Designing a minibinder against signal peptidase I

The surface our binder covers has two main parts: a hydrophobic helix near the target's N terminus, and a group of strands offering backbone hydrogen bonds. The target is signal peptidase I from Paenibacillaceae, and the binder has 89 residues, forming a short strand and four helices.

Target sequence: MNAISALLILLTVLFGNPTEKTFIIDGPSMSPTINHGDRVMVNTELNDRIGKDDIIIFEQDDKSFCKRVIGIEGDHIETVGTQIRVNGKERYQSEAQIGKDTDITLQKDEFYVIGDNLDNSLDSRTYGPIKRSQIIGKVTSVMKMTNTNRIEEKRP

Starting binder: MAKETSEIEDLEYKLEVLYAVLEIIEAYKDKPVEEMIEEVKKFLYKNGPKWLWDAYEKVAKGASSEEIIEIIKKLIKILEEELEKKKAQ

Backbone model:
């Protein structure tokens, strides 16, 4: 084992990537993609490169939320009953209608977000598009809750 | 919602990942080293940040199972000491 390799591991483990933050997800809205209690790594330097299908963390009313982007600038979003259409194509369907029917074209710096758990998510179907300025960052890794005996044994 | 983790929570998570990696290495010590490396990589891909699995792969290419265990135990000790220091503040 050479000392340079050990030093690289130590530095990587101790300092990580400074452009990334870690969040714990609380709630079911991104299930099963991201479950309650999962950890996510969030890169805060990618906010000018958010595209469709990206998962993001954003702030709203002094709280942070995790949702999937399904629409960006120039996209046409229609919600009709239980159906969500993106650019004229049926892409998503809930079991019950969430929010009111809408017909919007997304403007510069607007993002339409939904939870992957379509029937159990408060998202753009209710509060409309979010703005780029609300985005904390892009989720780059999902770390599923591990079975860690030491942590579980220390919780009374 | 989503909650940003604290420094203590991040250290605790890093330790639990390293403890789990050590358990995998011990369970696979009688198998080809390539099988052990793949199982650790699969675990880190699912349960750890991307940079940790990249760091592990670089070390594993040139090290024996015993050398990998020693590195991980040393990292664990350093992080346990840092965690204790932060909790004592």

Every structure and effect here comes from computer prediction, and none is confirmed by experiment. Each mutant is made from, and compared with, the current lead, initially the starting binder. Target residues are marked as such; all others are the binder's.

1. Problem: Pro49, in helix 3, rests against target Met41 and Met143. Is Pro49 to Ile bad news for binding? Solution: No, predicted binding rises, and this becomes the current lead. Ile49 has no lasting contact, but Trp51 takes over both methionines and Asn47 gains a backbone hydrogen bond with target Lys144. Removing proline may let the nearby backbone settle better.

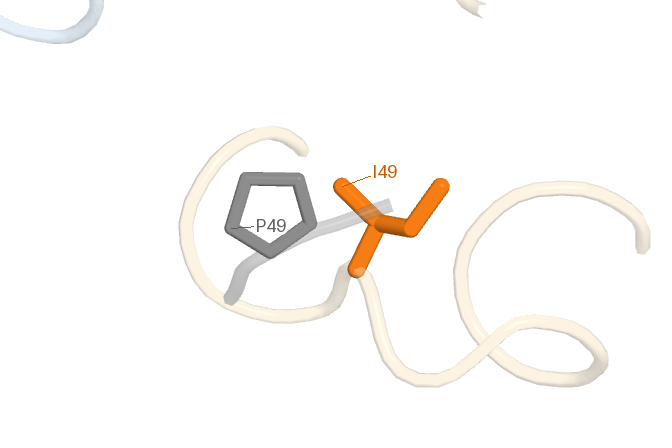
Pro49 to Ile, with the old binder laid onto the new pose: old side chain gray, new one orange, and target residues blue, though none is close enough to appear here. In every panel, a dashed line is a polar contact in that particular model; the text goes by what most predictions agree on, which may be fewer bonds.

2. Problem: Ala2, in the strand, touches target Phe23 and Ser64, pairing with the latter's backbone; Ala20, in helix 1, has no steady partner. What is the verdict on Ala2 to Ile with Ala20 to Leu? Solution: Strongly detrimental, by prediction. Ile2 adds target Ile25 and Ile57, and Leu20 reaches target Ile151. Extra contacts do not guarantee a better design, and these leave the loss unexplained.

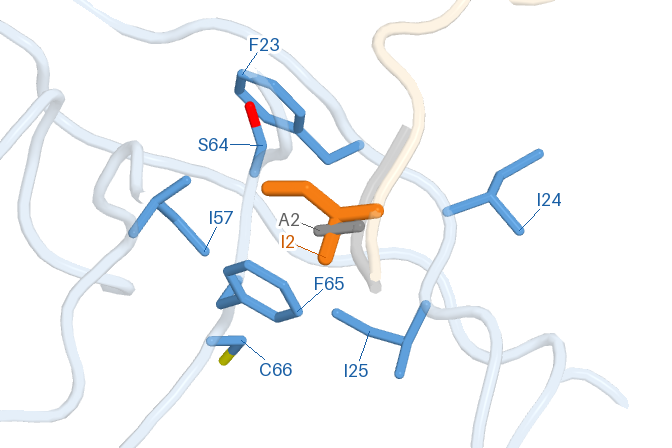
Ala2 to Ile, among target Phe23, Ile25, Ile57 and Ser64.

3. Problem: Ile37, in helix 2, makes no lasting target contact. How does Ile37 to Val alter the interaction? Solution: The modelled interaction is essentially unaltered, so the current lead stays. Valine also lies off the interface, where losing one carbon probably matters little.

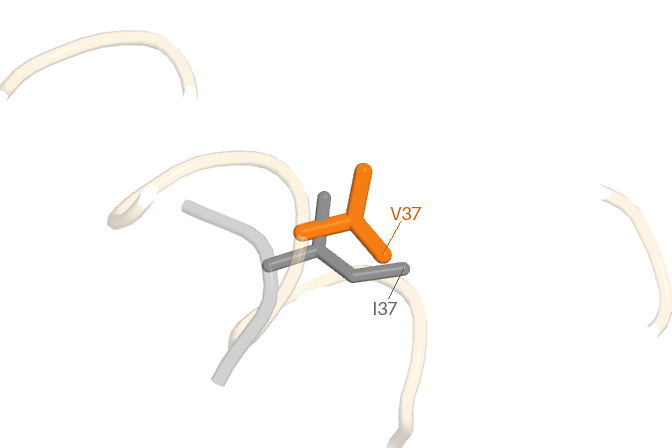
Ile37 to Val, with no target residue near enough to draw.

4. Problem: Leu18 (helix 1) grazes target Leu14, Leu52 (helix 3) grazes target Leu10, Val13 and Leu14, and Ile72 (helix 4) has no steady partner. How do Leu18 to Phe, Leu52 to Phe and Ile72 to Leu alter recognition? Solution: Predicted recognition worsens. Phe18 meets target Leu14, but Phe52 and Leu72 hold no contact, the binder shifts, and Trp51 loses target Met143. The added rings may disturb how the helices sit.

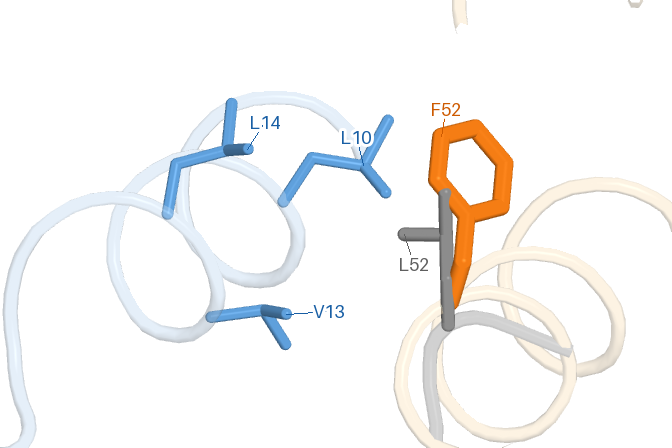
Leu52 to Phe, near target Leu10, Val13 and Leu14.

5. Problem: Lys3 (strand) pairs with the backbone of target Ile24, Glu9 (helix 1) brushes target Arg39, and Val59 (helix 3) lies against target Ala6 and Leu10. Are Lys3 to Ala, Glu9 to Gly and Val59 to Lys bad news? Solution: Yes, predicted binding suffers badly, and no reliable complex emerges. A charge facing the hydrophobic helix could be responsible, as could a glycine loosening helix 1.

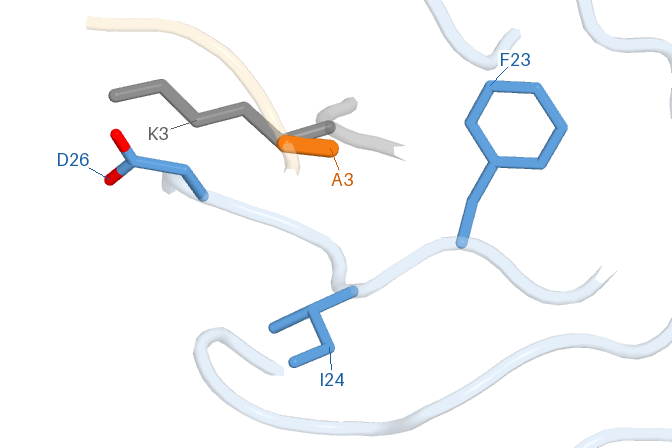
Lys3 to Ala, laid onto the earlier pose beside target Phe23, Ile24 and Asp26.

6. Problem: Ala2 touches target Phe23 and Ser64, Asp10 (helix 1) skims target Thr22 and Arg39, and Ala55 (helix 3) meets target Val13. What is the verdict on Ala2 to Leu, Asp10 to Trp and Ala55 to Arg? Solution: Severely detrimental in the prediction, with the binder's placement left uncertain. Arginine seems a poor partner for valine, but no replacement is tested alone.

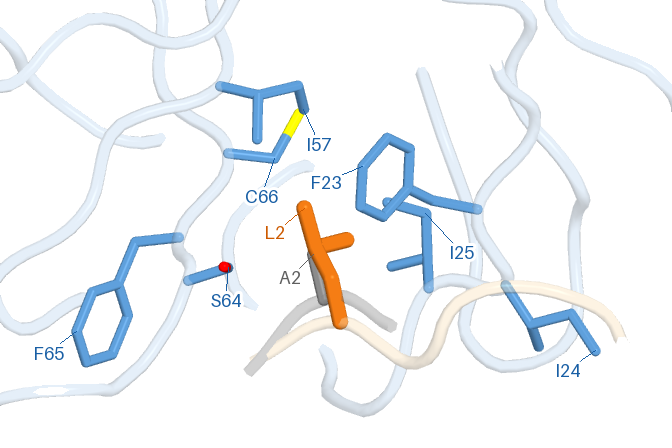
Ala2 to Leu, with target Phe23, Ile25, Ile57 and Ser64.

7. Problem: Lys3 bonds to target Ile24 through its backbone, while Val21 and Ala27, in helix 1, lack steady contacts. How do Lys3 to Arg, Val21 to Ile and Ala27 to Lys alter the interaction? Solution: The computed interaction is enhanced, and all three carry forward. Arg3 keeps the bond and the positive charge, and the others stay off the interface, so contacts do not explain the gain.

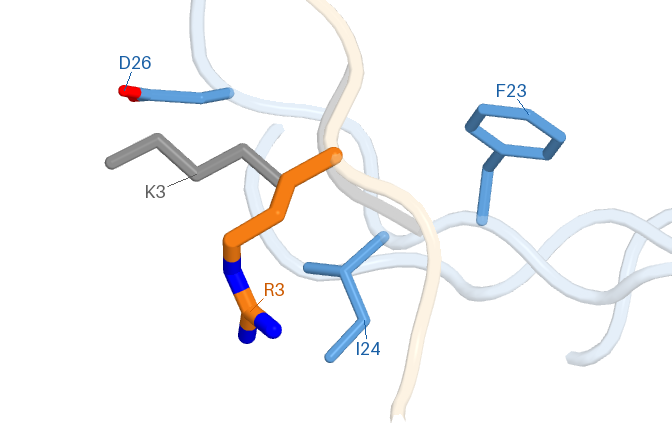
Lys3 to Arg, beside target Phe23, Ile24 and Asp26.

8. Problem: Glu9 brushes target Ile24 and Arg39, Leu22 (helix 1) has no steady partner, and loop residue Gly48 skims target Ser141, Val142 and Met143. How do Glu9 to Arg, Leu22 to Tyr and Gly48 to Arg alter recognition? Solution: Predicted recognition worsens sharply, leaving no trustworthy arrangement to inspect. Perhaps Arg9 repels target Arg39, or the loop needs glycine's flexibility.

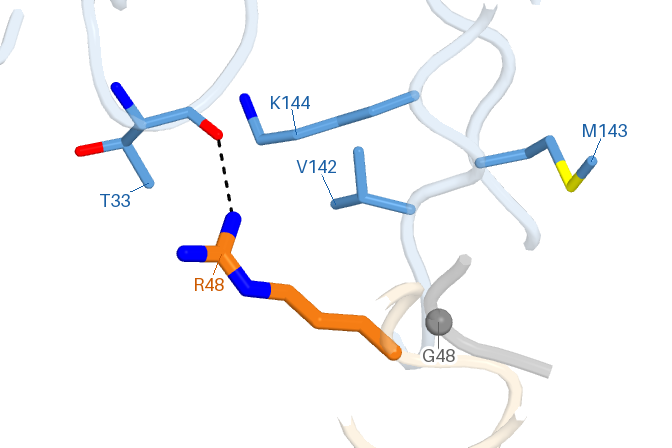
Gly48 to Arg, near target Val142, Met143 and Lys144.

9. Problem: Ala2 now touches target Phe23, Ser64 and Phe65, Glu23 (helix 1) has no lasting contact, and Leu79 (helix 4) meets target Phe15. Are Ala2 to Met, Glu23 to Asn and Leu79 to Phe bad news? Solution: Yes, expected binding suffers greatly. Met2 adds target Ile25, Ile57 and Cys66, Asn23 grazes target Arg155, and Phe79 adds target Leu14. These contacts offer no clear cause.

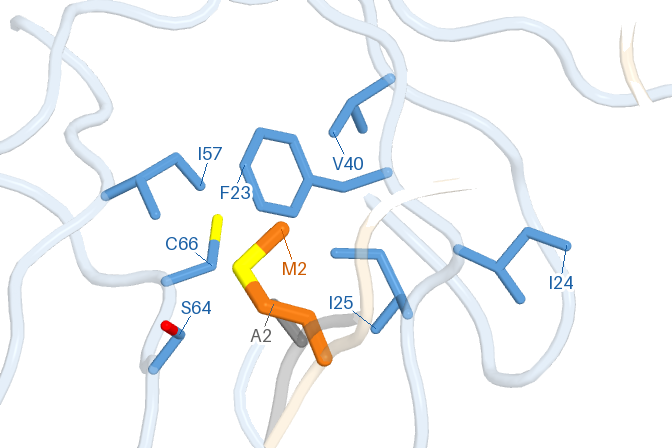
Ala2 to Met, among target Phe23, Ile25, Ile57, Ser64 and Cys66.

10. Problem: Met1, in the strand, pairs with the backbone of target Asp26 and leans on target Lys63 and Phe65; Ile25 (helix 1) lies off the interface. What is the verdict on Met1 to Gly with Ile25 to Gln? Solution: Beneficial, as modelled, giving a new current lead. Gly1 keeps only the backbone bond, and Gln25 stays clear. Elsewhere Trp51, Lys58 and Lys74 gain target Leu14, Ile9 and Leu7 respectively, though Ile78 loses that last leucine. The helices may be seated better.

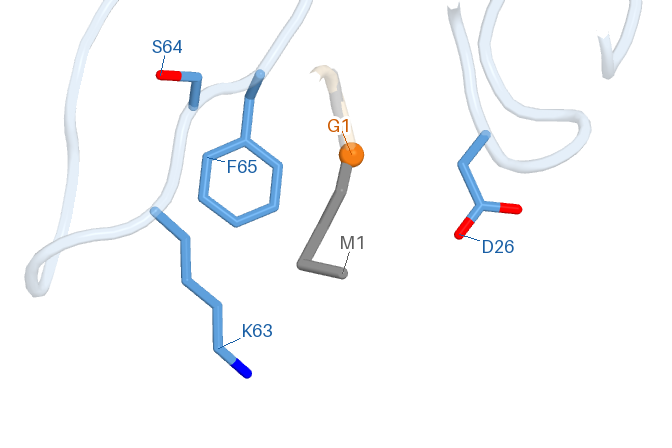
Met1 to Gly, beside target Asp26, Lys63 and Phe65.

11. Problem: Arg3 pairs with target Ile24, and Leu75 (helix 4) nestles among target Leu10, Leu11 and Leu14. How do Arg3 to Tyr and Leu75 to Phe alter the interaction? Solution: The predicted interaction is greatly diminished. Tyr3 now leans on target Ile24 and Phe75 adds target Leu7, but other contacts go, including Ala2 with target Phe23. Accommodating the rings may displace other parts of the binder.

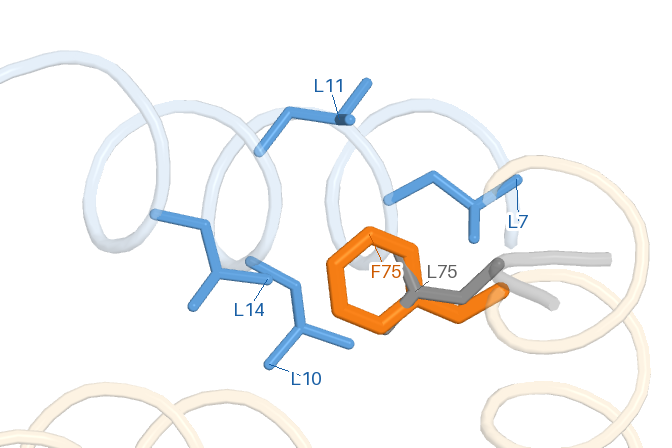
Leu75 to Phe, among target Leu7, Leu10, Leu11 and Leu14.

12. Problem: Glu9 brushes target Ile24 and Arg39, Glu23 grazes target Arg150, and Ile71 (helix 4) touches target Ala6. How do Glu9 to Arg, Glu23 to Ala and Ile71 to Leu alter recognition? Solution: Computed recognition becomes far worse. Ala23 meets target Lys154 and Leu71 adds target Leu7 and Leu10, but Asn47 loses its bond to target Lys144. Arg9 remains near target Arg39, so charge repulsion is again plausible.

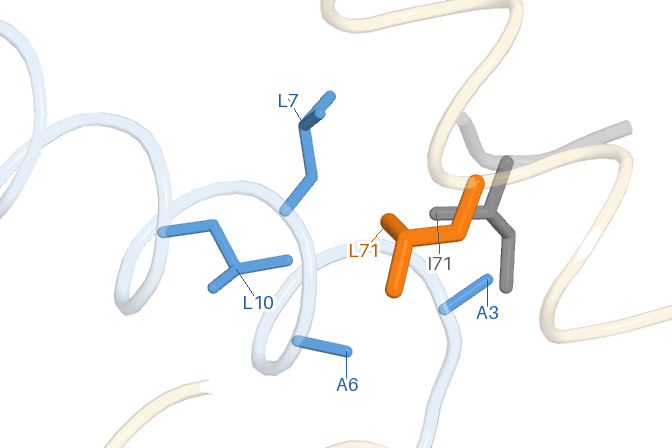
Ile71 to Leu, near target Ala3, Ala6, Leu7 and Leu10.

13. Problem: Ala63, in a loop, has no steady partner. Is Ala63 to Met bad news? Solution: No, it is neutral news for predicted binding, and the current lead stays. Met63 only skims target Met1, Asn2 and Ala6, probably too lightly to matter.

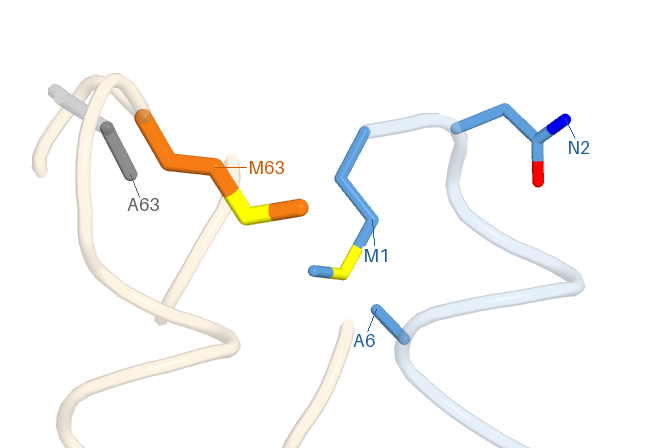
Ala63 to Met, near target Met1, Asn2 and Ala6.

14. Problem: Lys46 (helix 2) lies off the interface, Leu75 touches target Leu10, Leu11 and Leu14, and Leu79 meets target Phe15. What is the verdict on Lys46 to Glu, Leu75 to Tyr and Leu79 to Met? Solution: Heavily detrimental, by prediction. Tyr75 hydrogen-bonds to the backbone of target Leu7 and Met79 adds target Leu14, but Glu4 loses its salt bridge with target Lys21. A second setback involving a ring at position 75 suggests leucine fits better.

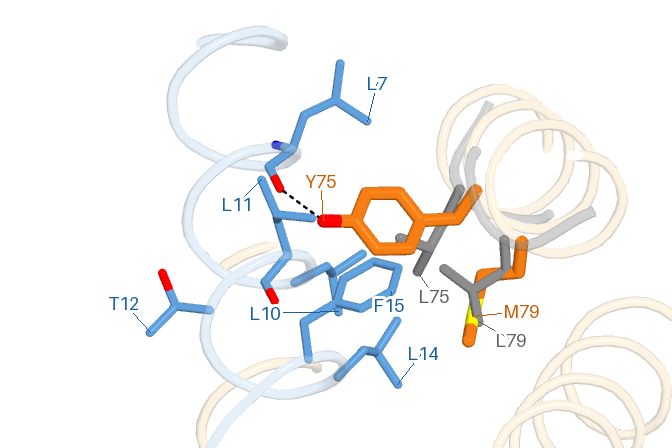
Leu75 to Tyr and Leu79 to Met, along target Leu7, Leu10, Leu11, Leu14 and Phe15.

15. Problem: Ala2 sits against target Phe23, Ser64 and Phe65, and Tyr56 (helix 3) grazes target Leu10. How do Ala2 to Thr and Tyr56 to Ile alter the interaction? Solution: The modelled interaction is much diminished. Thr2 gains hydrogen bonds to target Ser64 and reaches target Ile25 and Cys66, but loses target Phe23; Ile56 still grazes the same leucine. A polar, branched residue may suit this largely hydrophobic pocket poorly, though losing Tyr56 could also matter.

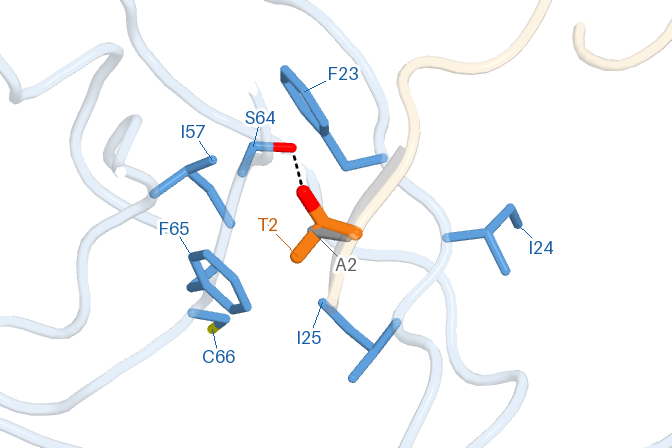
Ala2 to Thr, among target Phe23, Ile25, Ser64, Phe65 and Cys66.

16. Problem: Ala2 occupies that same pocket; in helix 1, Tyr13 rests on target Arg39 and Met143, and Ala20 brushes target Arg150. How do Ala2 to Leu, Tyr13 to Phe and Ala20 to Arg alter recognition? Solution: Predicted recognition is about unchanged, and none is kept. Leu2 adds target Ile25 and Ile57 but loses the backbone bond to target Ser64, possibly an even trade. Arg20 meets target Ile151, and Phe13 keeps both partners, suggesting the hydroxyl is dispensable.

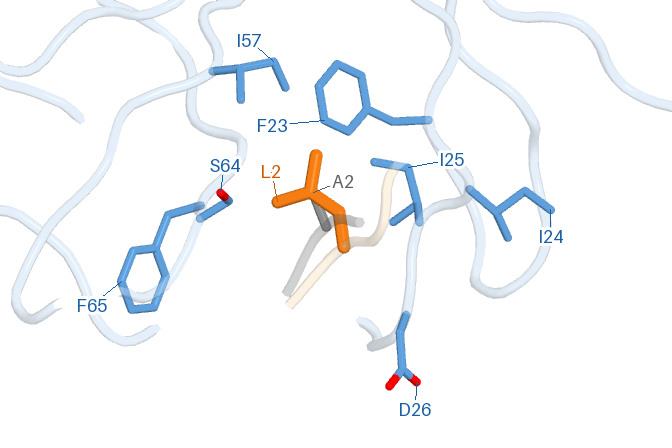
Ala2 to Leu, among target Phe23, Ile25, Ile57, Ser64 and Phe65.

17. Problem: Ala63 and Ser65 (helix 4) lack steady contacts, and Ile72 just reaches target Leu10. Are Ala63 to Met, Ser65 to Ala and Ile72 to Phe bad news? Solution: No, predicted binding rises, and this becomes the current lead. Met63 settles against target Met1 and Phe72 against target Leu10, while Ala65 stays clear. Since Met63 alone is neutral, the gain probably needs at least one of the others, perhaps through the ring's fuller packing.

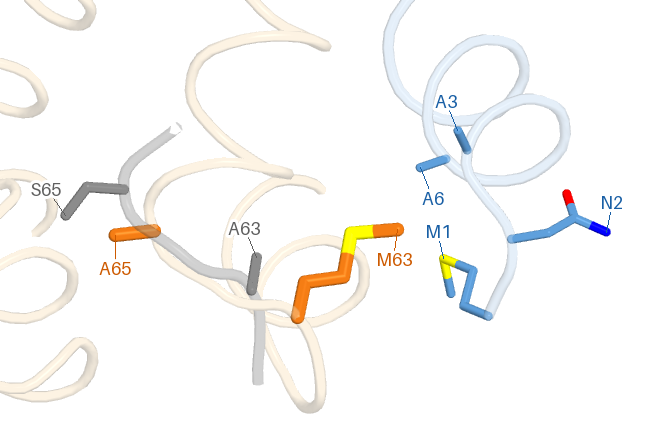
Ala63 to Met and Ser65 to Ala, near target Met1, Asn2, Ala3 and Ala6.

18. Problem: Glu9 brushes target Arg39, and Leu52 skims target Leu10, Val13 and Leu14. What is the verdict on Glu9 to Arg with Leu52 to Ile? Solution: Strongly detrimental, as computed. Ile52 presses on target Leu10 and Arg3 gains a salt bridge with target Asp26, but Arg9 holds no contact and Ala55 loses target Val13. Either charge reversal or isoleucine's branching within a helix could be the cause.

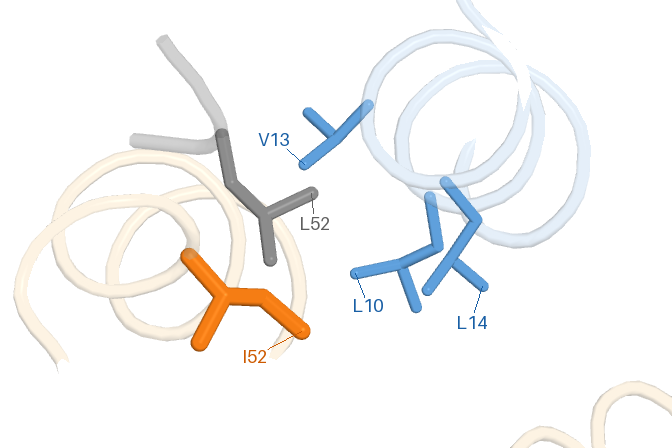
Leu52 to Ile, beside target Leu10, Val13 and Leu14.

The best design is mutant 17, which also carries the replacements of mutants 1, 7 and 10. Its predicted binding is far better than the starting binder's, and its interface is modelled with confidence.

Final binder: GARETSEIEDLEYKLEVLYAILEIQEKYKDKPVEEMIEEVKKFLYKNGIKWLWDAYEKVAKGMSAEEIIEIFKKLIKILEEELEKKKAQ

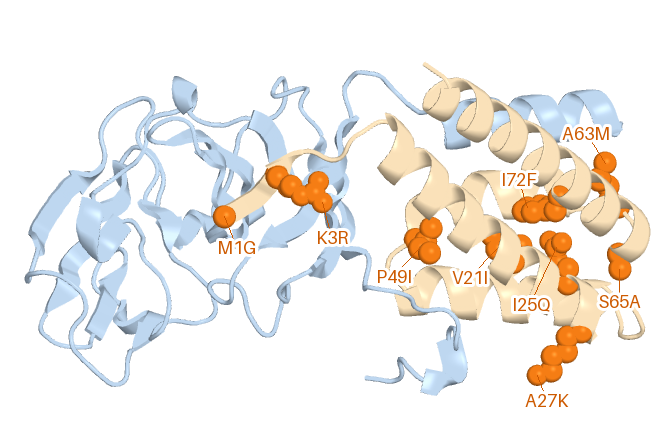
The final complex, with the target pale blue, the binder pale orange and side chains that differ from the start as orange spheres.

So what does this target want? The predictions favor backbone pairing of binder positions 1, 2, 3 and 5 with target Asp26, Ser64, Ile24 and Thr22 respectively. Glycine suffices at 1, arginine serves at 3, and Glu4 complements target Lys21. Alanine is safest at 2, although leucine is tolerated in one combination.

They also favor hydrophobic cover for the target helix: small Ala55, aliphatic Val59, Ile71, Leu75, Ile78 and Leu79, and aromatic Phe72. Trp51 bridges that helix and target Met41 and Met143, helped by isoleucine in place of proline at 49, while an aromatic ring at 13 covers target Arg39 and Met143.

The predictions disfavor mutants with arginine or glycine at 9, positive charges at 55 or 59, rings at 75, or phenylalanine or isoleucine at 52. Each warning comes from combined replacements, so none is proven alone. Added contacts often accompany worse predictions, so keeping both the strand pairing and the helix packing appears to matter more than simply touching more of the target.